The binder covers a largely helical surface of a CdiI immunity protein domain-containing protein from Caproicibacter. Aromatic and polar side chains project from the helices, with a neighbouring loop and both ends of the chain completing the site.

Target sequence: MRTLSEKAYLSMFYVIDAYYSVHPTDSVGSLLSDLSPFIFKDSISADPAAYDDFCDCFAKTAKGREVDDVDVGYQAAKSFLQFYNDEFGFELENLIRDFSYEDYKKAYHSLK

The binder is a nanobody, numbered sequentially along its chain rather than by an antibody scheme.

Starting sequence: QVQLVESGGGLVQAGASLRLSCAASGSGLDGKYAQLGWYRQAPGKQRELVAAILVLSDVTNYADSVKGRFTISRDRAKNMVYLQMNSLKPEDTAVYYCNFIDFSSDDGEESWGQGTQVTVSS

Predicted structure:
């Protein structure tokens, strides 16, 4: 069973993966490589720091609440992408601008 | 259920190249929240990831020990997954497994092949 942060993370991952399949830039491809889920491991992301960073964004956005709220997940995802854009030199401006709320919502509600 | 059949293993000398193939079939193979990959298991060791490729975007991941030497690829029309292994070393000796993981479902759909032996002699 998934935690709220895992559900929010996987929803973000799906939207980025779909974006890359249409807009394949090196920066987004490198990001996806770091984010790729490990099904069998104690960390969901291929680079464990990535999921830890997302969880920090999620906790800050949720303000300590345990709420199954797609809007909280969406805002956490945008905060995470902005953080990676600003701090790690990923060129994510177009991804952030085009990060679809409707696609995020669809992914979020498809996960249980 | 996805079914996977590996082929292409064998005995080779250190420094040689080998290409493994995996034929994938079955329902669910076109899932968007999924990956195809190669794992390996050497005697007395745990199974470890070698390479993975995302089903939708073809983004790849590699174990550090094989980066620059191994390449995962796929043929979507034929439902084939490949592992090109160059500059093989004796420590690459293992049974290599093709696998499929659907990480969107609650139970997680995992499918594994039967494995193909790769032996690299010094």
């Amino acid at each position: 069973m998934r935690t709220l942060s895992e559900k929010a993370y996987l929803s973000m991952f799906y939207v980025i993966d779909a974006y890359y399949s249409v807009h394949p830039t090196d920066s987004v491809g490198s990001l996806l490589s770091d984010l790729s889920p490990f099904i069998f491991k104690d960390s969901i992301s291929a680079d464990p720091a990535a999921y830890d960073d997302f969880c920090d964004c999620f906790a800050k956005t949720a303000k300590g609440r345990e709420v199954d709220d797609v809007d909280v997940g969406y805002q956490a995802a945008k905060s995470f992408l902005q953080f990676y854009n600003d701090e790690f030199g990923f060129e994510l401006e177009n991804l952030i601008r085009d990060f679809s709320y409707e696609d995020y919502k669809k992914a979020y509600h498809s996960l249980k | 259920q996805v079914q996977l059949v590996e082929s292409g293993g064998g005995l080779v000398q250190a420094g040689a190249s080998l290409r493994l193939s995996c034929a994938a079939s079955g329902s669910g193979l076109d899932g968007k929240y999924a990956q195809l990959g190669w794992y390996r298991q050497a005697p007395g060791k745990q199974r470890e990831l070698v390479a993975a490729i995302l089903v939708l975007s073809d983004v790849t991941n590699y174990a550090d020990s094989v980066k620059g030497r191994f390449t995962i690829s796929r043929d979507r029309a034929k439902n084939m997954v490949y592992l090109q292994m160059n500059s093989l070393k004796p420590e690459d000796t293992a049974v290599y497994y093709c696998n499929f993981i659907d990480f969107s479902s609650d139970d997680g759909e995992e499918s594994w092949g039967q494995g193909t032996q790769v032996t690299v002699s010094s």

Initially, Y33 in the binder's CDR1 rests against target Y14. CDR2 spans target F13 to S21 and L32 to S36, while CDR3 reaches target R2, F13, P37 and K112. All structures and binding effects described here, however plausible, are computed rather than measured.

## Mutant 1: Q35A

With Q35A, the binder is predicted to bind the target far more avidly than the starting design. This CDR1 glutamine only grazes target P37, whereas alanine lies against target F38. The pose shifts, bringing binder L49 to F38 and binder Y33 to target A107 and S110, at the cost of some CDR2 contacts. A small nonpolar side chain probably lets the target loop settle closer. This becomes the running best.

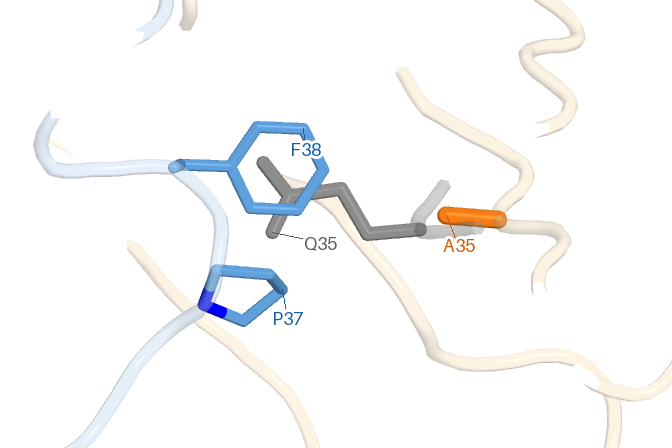
Q35A beside target P37 and F38, with the old side chain in gray, the new one in orange and target residues in blue. Throughout, dashed lines are the polar contacts of just the one model drawn; the text counts only contacts that most of the models share.

## Mutant 2: F103L/S105D

The F103L/S105D variant is predicted to bind more tightly than the running best. In CDR3, leucine gives up the phenylalanine's contact with target Y14 but retains P37, F38 and the backbone hydrogen bond to R2. D105 loses the serine's backbone bond to R2 and only brushes R2 and K112, although its charge may suit these basic target residues. Their separate contributions are unknown, and both replacements are kept.

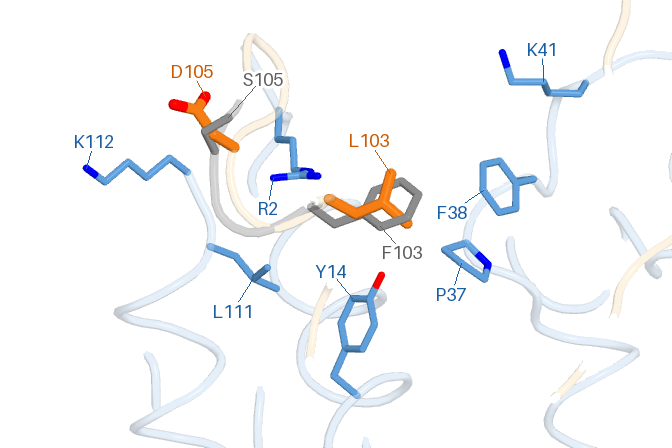
F103L/S105D with target R2, Y14, P37, F38 and K112.

## Mutant 3: A35P/S57A

After A35P/S57A, the binder is expected to show a large loss in affinity, and the complex cannot be modelled reliably. Previously, A35 touches target F38, while S57 in CDR2 hydrogen-bonds to target D17 and lies against Y20. Proline may distort the backbone and alanine lacks the hydroxyl, so either could be responsible.

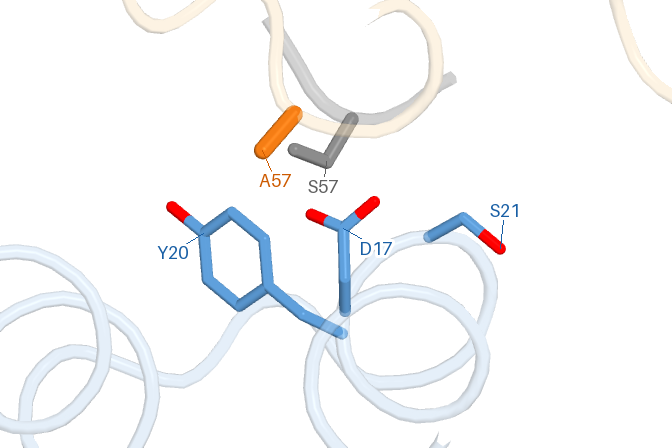
S57A near target D17, Y20 and S21.

## Mutant 4: Y33T/N61Q

Y33T/N61Q, within the binding region, strongly disfavors predicted binding. Threonine touches target F13 instead of the tyrosine's partners, Y14 and L111. In CDR2, the longer glutamine reaches target I39 and bonds to S36, but loses the asparagine's hydrogen bond to the backbone of target S33. Losing the ring is a plausible cost, though the pair does not isolate it.

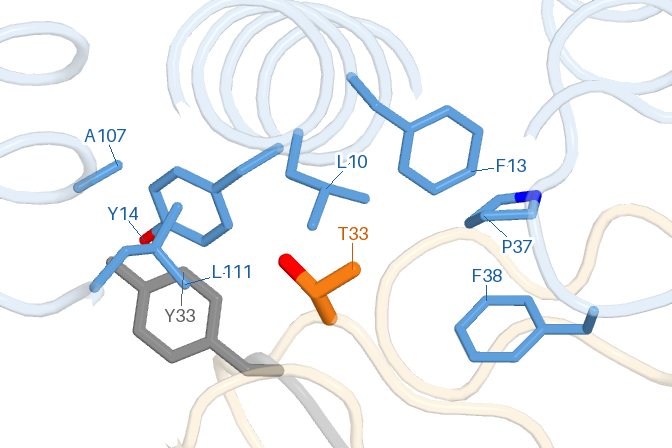
Y33T among target F13, Y14 and L111.

## Mutant 5: S57E

With S57E, the binder may well bind much less avidly. No dependable model of the complex emerges. The serine bonds to target D17 beside Y20, and glutamate probably cannot substitute because it is longer, lacks the hydroxyl and shares the charge of D17.

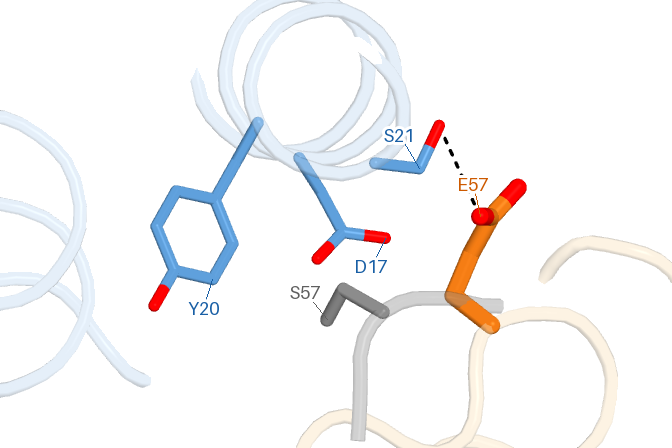
S57E near target D17, Y20 and S21.

## Mutant 6: L54I/S57G

The L54I/S57G variant is computed to bind less tightly than the running best. Isoleucine preserves the contact between this CDR2 position and target F13. Glycine still bonds to target D17 through its backbone, but has no side chain to meet Y20. The missing serine may explain the decline, although branching at position 54 could contribute.

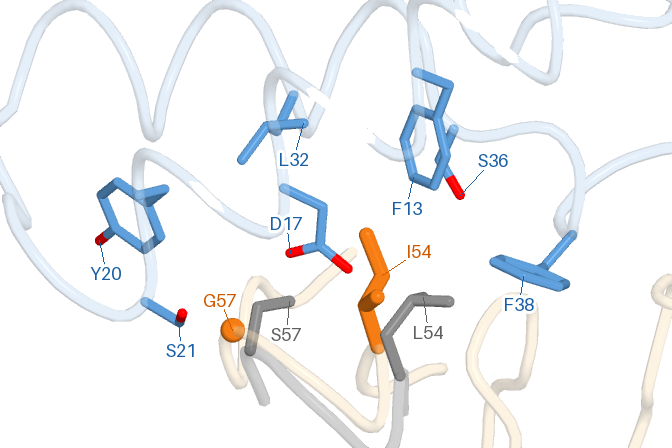
L54I/S57G with target F13, D17 and Y20.

## Mutant 7: S57L/D107M

After S57L/D107M, predicted affinity falls far below the running best, and the binder's placement is uncertain. Binder D107, in CDR3, has no persistent target contact to lose. Suspicion therefore falls on the leucine, which puts nonpolar bulk where serine bonds to target D17.

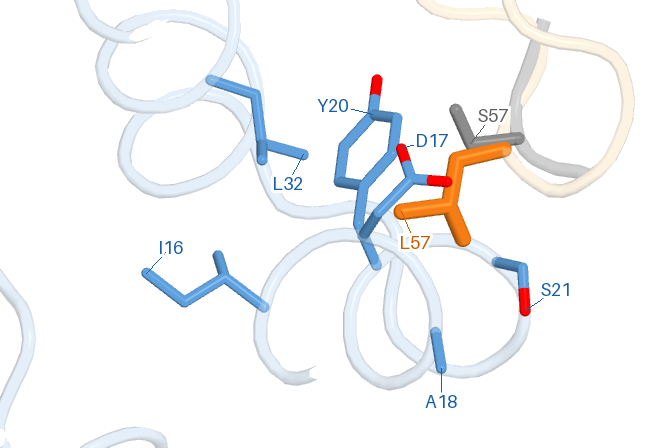
S57L, laid onto the earlier design's pose, near target D17, Y20 and L32.

## Mutant 8: I101L/D106E/G108I

I101L/D106E/G108I, within CDR3, favors binding in the prediction. L101 reaches target F38, where the isoleucine has no lasting contact. E106 retains the aspartate's contacts with target M1 and R2, adding a hydrogen bond to the R2 backbone and a main-chain bond with K112. Position 108 makes no stable contact before or after. Better cover of F38 and a firmer hold on the target's ends could both help, and all three replacements enter the running best.

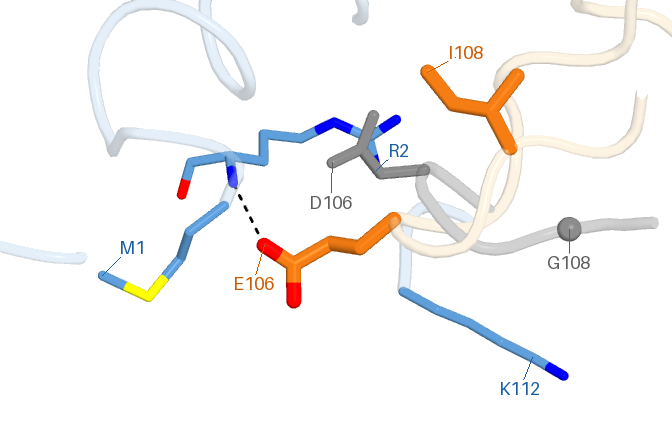
D106E and G108I with target M1, R2 and K112.

## Mutant 9: L54Y

With L54Y, the binder is expected to bind less avidly. Leucine touches both target F13 and F38. Tyrosine keeps F13 and trades F38 for S36, P37 and I39, bonding to the P37 backbone. Meanwhile, binder S57 loses target Y20 and binder V59 loses target S33. The ring seems to gain its contacts by unsettling the rest of CDR2.

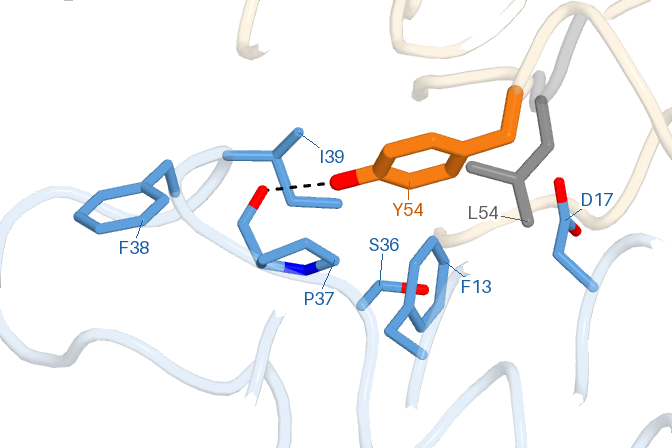
L54Y among target F13, S36, P37, F38 and I39.

## Mutant 10: L103T

The L103T variant is predicted to bind far less tightly than the running best. Threonine keeps target F38 and the backbone bond to R2, and adds a hydrogen bond to Y14, but loses P37. CDR1 also changes, with binder K32 leaving target Y14 and binder Y33 leaving target L10 and A107 while bonding to S110. New polar contacts apparently cannot make up for leucine's larger hydrophobic surface.

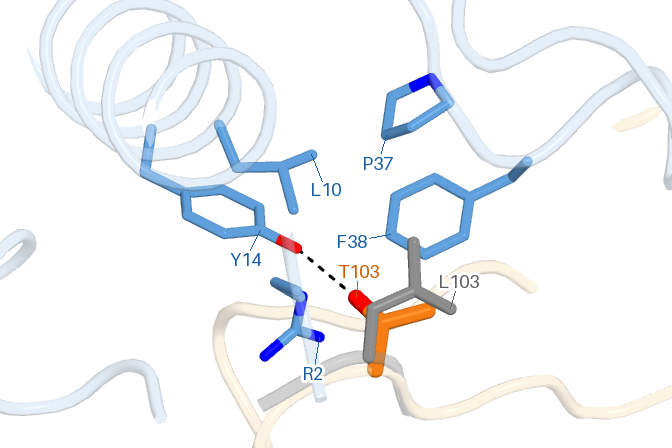
L103T with target R2, Y14, P37 and F38.

## Mutant 11: Y33F/L56I

After Y33F/L56I, the binder shows a computed gain in affinity. Phenylalanine keeps target L10, Y14 and L111, exchanging the tyrosine's hydrogen bond to the A107 backbone for simple contact with that residue. This largely hydrophobic patch seems not to need the hydroxyl. In CDR2, I56 retains target Y14 and D17 but releases A18, while binder S104 gains a backbone bond to target R2. Neither replacement can be credited alone, and both are carried forward.

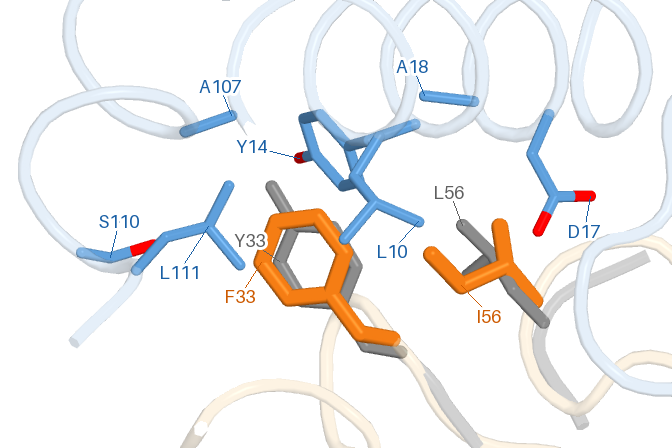
Y33F/L56I with target L10, Y14, D17, A18, A107 and L111.

## Mutant 12: L54E/L101F/D105K

L54E/L101F/D105K is predicted to disfavor binding strongly. E54 retains target F13 and F38 but brings a negative charge close to D17. F101 meets target F40 instead of F38, and K105 gives up target K112, only skimming R2. Binder V59 and N61 also lose contacts with target S33. Repulsion at either charged position and reduced cover of F38 are all possible causes.

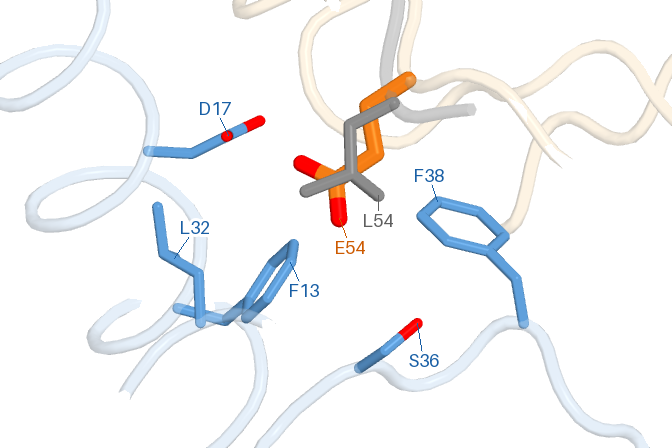
L54E near target F13, D17 and F38.

## Mutant 13: S57D

With S57D, the binder may well bind far less avidly, and no trustworthy arrangement of the complex is found. In the running best, serine bonds to target D17 through both side chain and backbone. Aspartate is shorter than glutamate yet fares similarly, suggesting that compactness is insufficient without the neutral hydroxyl.

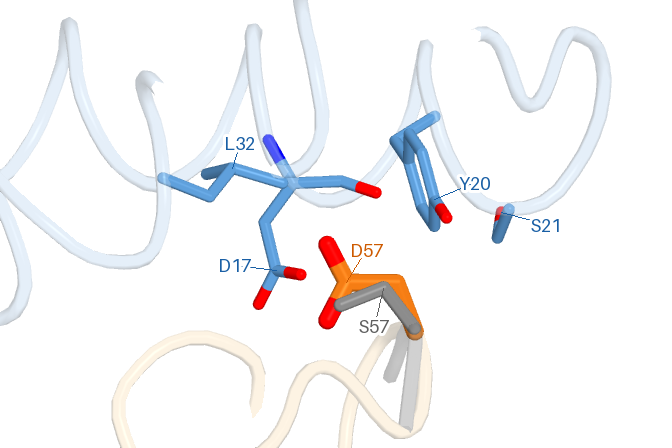
S57D, laid onto the earlier design's pose, near target D17 and Y20.

## Mutant 14: A35W/E106V

The A35W/E106V variant is expected to bind much less tightly than the running best. Tryptophan meets target S36, P37 and I39 and bonds to the P37 backbone, but both it and binder L54 lose F38. Valine touches target K112 without the glutamate's hydrogen bonds to R2 and K112. Crowding at the target loop and a looser hold on the chain ends may both contribute.

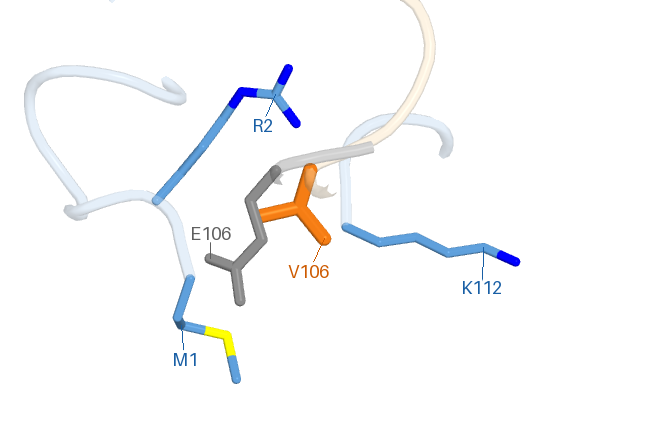
E106V with target M1, R2 and K112.

## Mutant 15: A34D/S104G

After A34D/S104G, the modelled loss in affinity is large. In CDR1, A34 has only marginal contact with target F38. Aspartate instead bonds to target Y14, while binder K32 and F33 lose that ring and F33 also loses L10. In CDR3, glycine forfeits the serine's backbone bonds to target R2 and K112, perhaps through added flexibility. Either disturbance could account for the result.

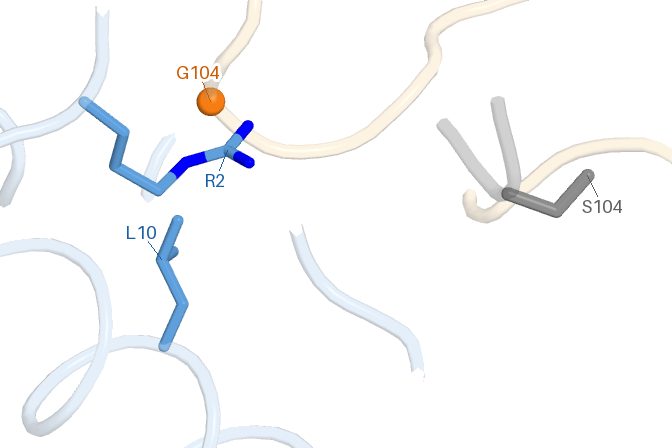
S104G near target R2 and L10, with the old binder laid onto the new pose.

## Mutant 16: L54Y/L101Y

L54Y/L101Y strongly disfavors binding in the prediction. Both tyrosines keep the leucines' contact with target F38, and Y54 also retains F13 and bonds to S36. However, binder V59 and N61 lose contacts with target S33, including the bond from N61 to its backbone. As with L54Y alone, bulk appears to disturb CDR2, and the larger decline suggests a further cost from Y101.

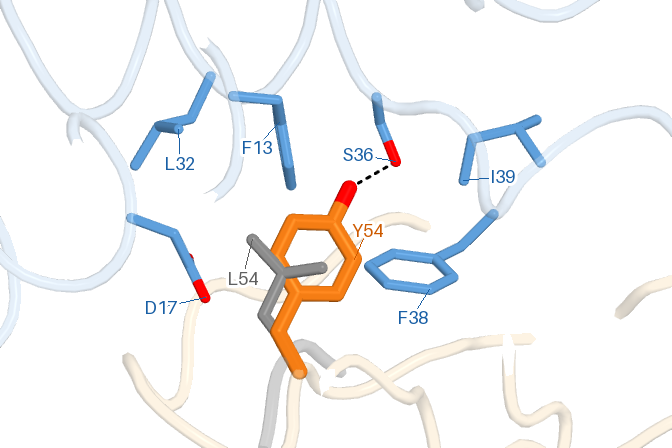
L54Y among target F13, S36 and F38.

## What the predictions favor

The best design overall is mutant 11, which carries Y33F/Q35A/L56I/I101L/F103L/S105D/D106E/G108I. Its interface is modelled with confidence, and it is predicted to bind far more tightly than the starting design.

Final sequence: QVQLVESGGGLVQAGASLRLSCAASGSGLDGKFAALGWYRQAPGKQRELVAAILVISDVTNYADSVKGRFTISRDRAKNMVYLQMNSLKPEDTAVYYCNFLDLSDEDIEESWGQGTQVTVSS

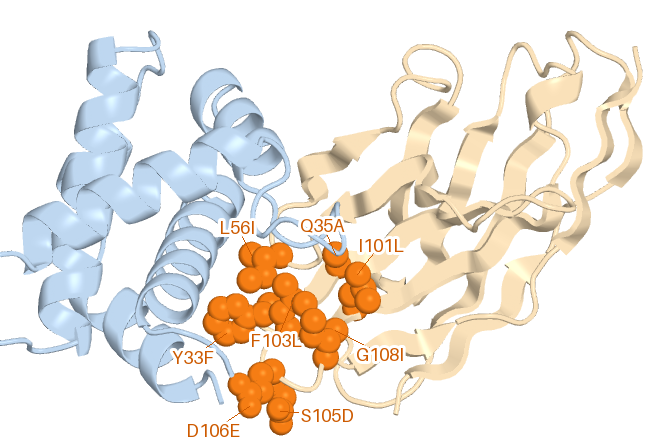
The final complex, with the target in pale blue, the binder in pale orange and side chains that differ from the start as orange spheres.

The predictions favor surrounding target F38 with nonpolar side chains of modest size: alanine at binder position 35 and leucines at 54, 101 and 103. An aromatic ring appears to suit position 33, against target L10, Y14, A107 and L111. Along CDR2, serine is preferred at 57 to meet target D17 and Y20, while I56 touches Y14 and D17, and V59 and N61 hold target S33. In CDR3, S104, D105 and E106 engage target R2 and K112, largely through backbone hydrogen bonds, and the acidic side chains may complement these basic residues.

The predictions argue against replacing binder S57, placing acids near target D17, shrinking L103 to a polar residue, or crowding target F38 with large rings. Much of this evidence comes from combined replacements, but a new hydrogen bond repeatedly accompanies weaker predicted binding when established hydrophobic contacts are lost.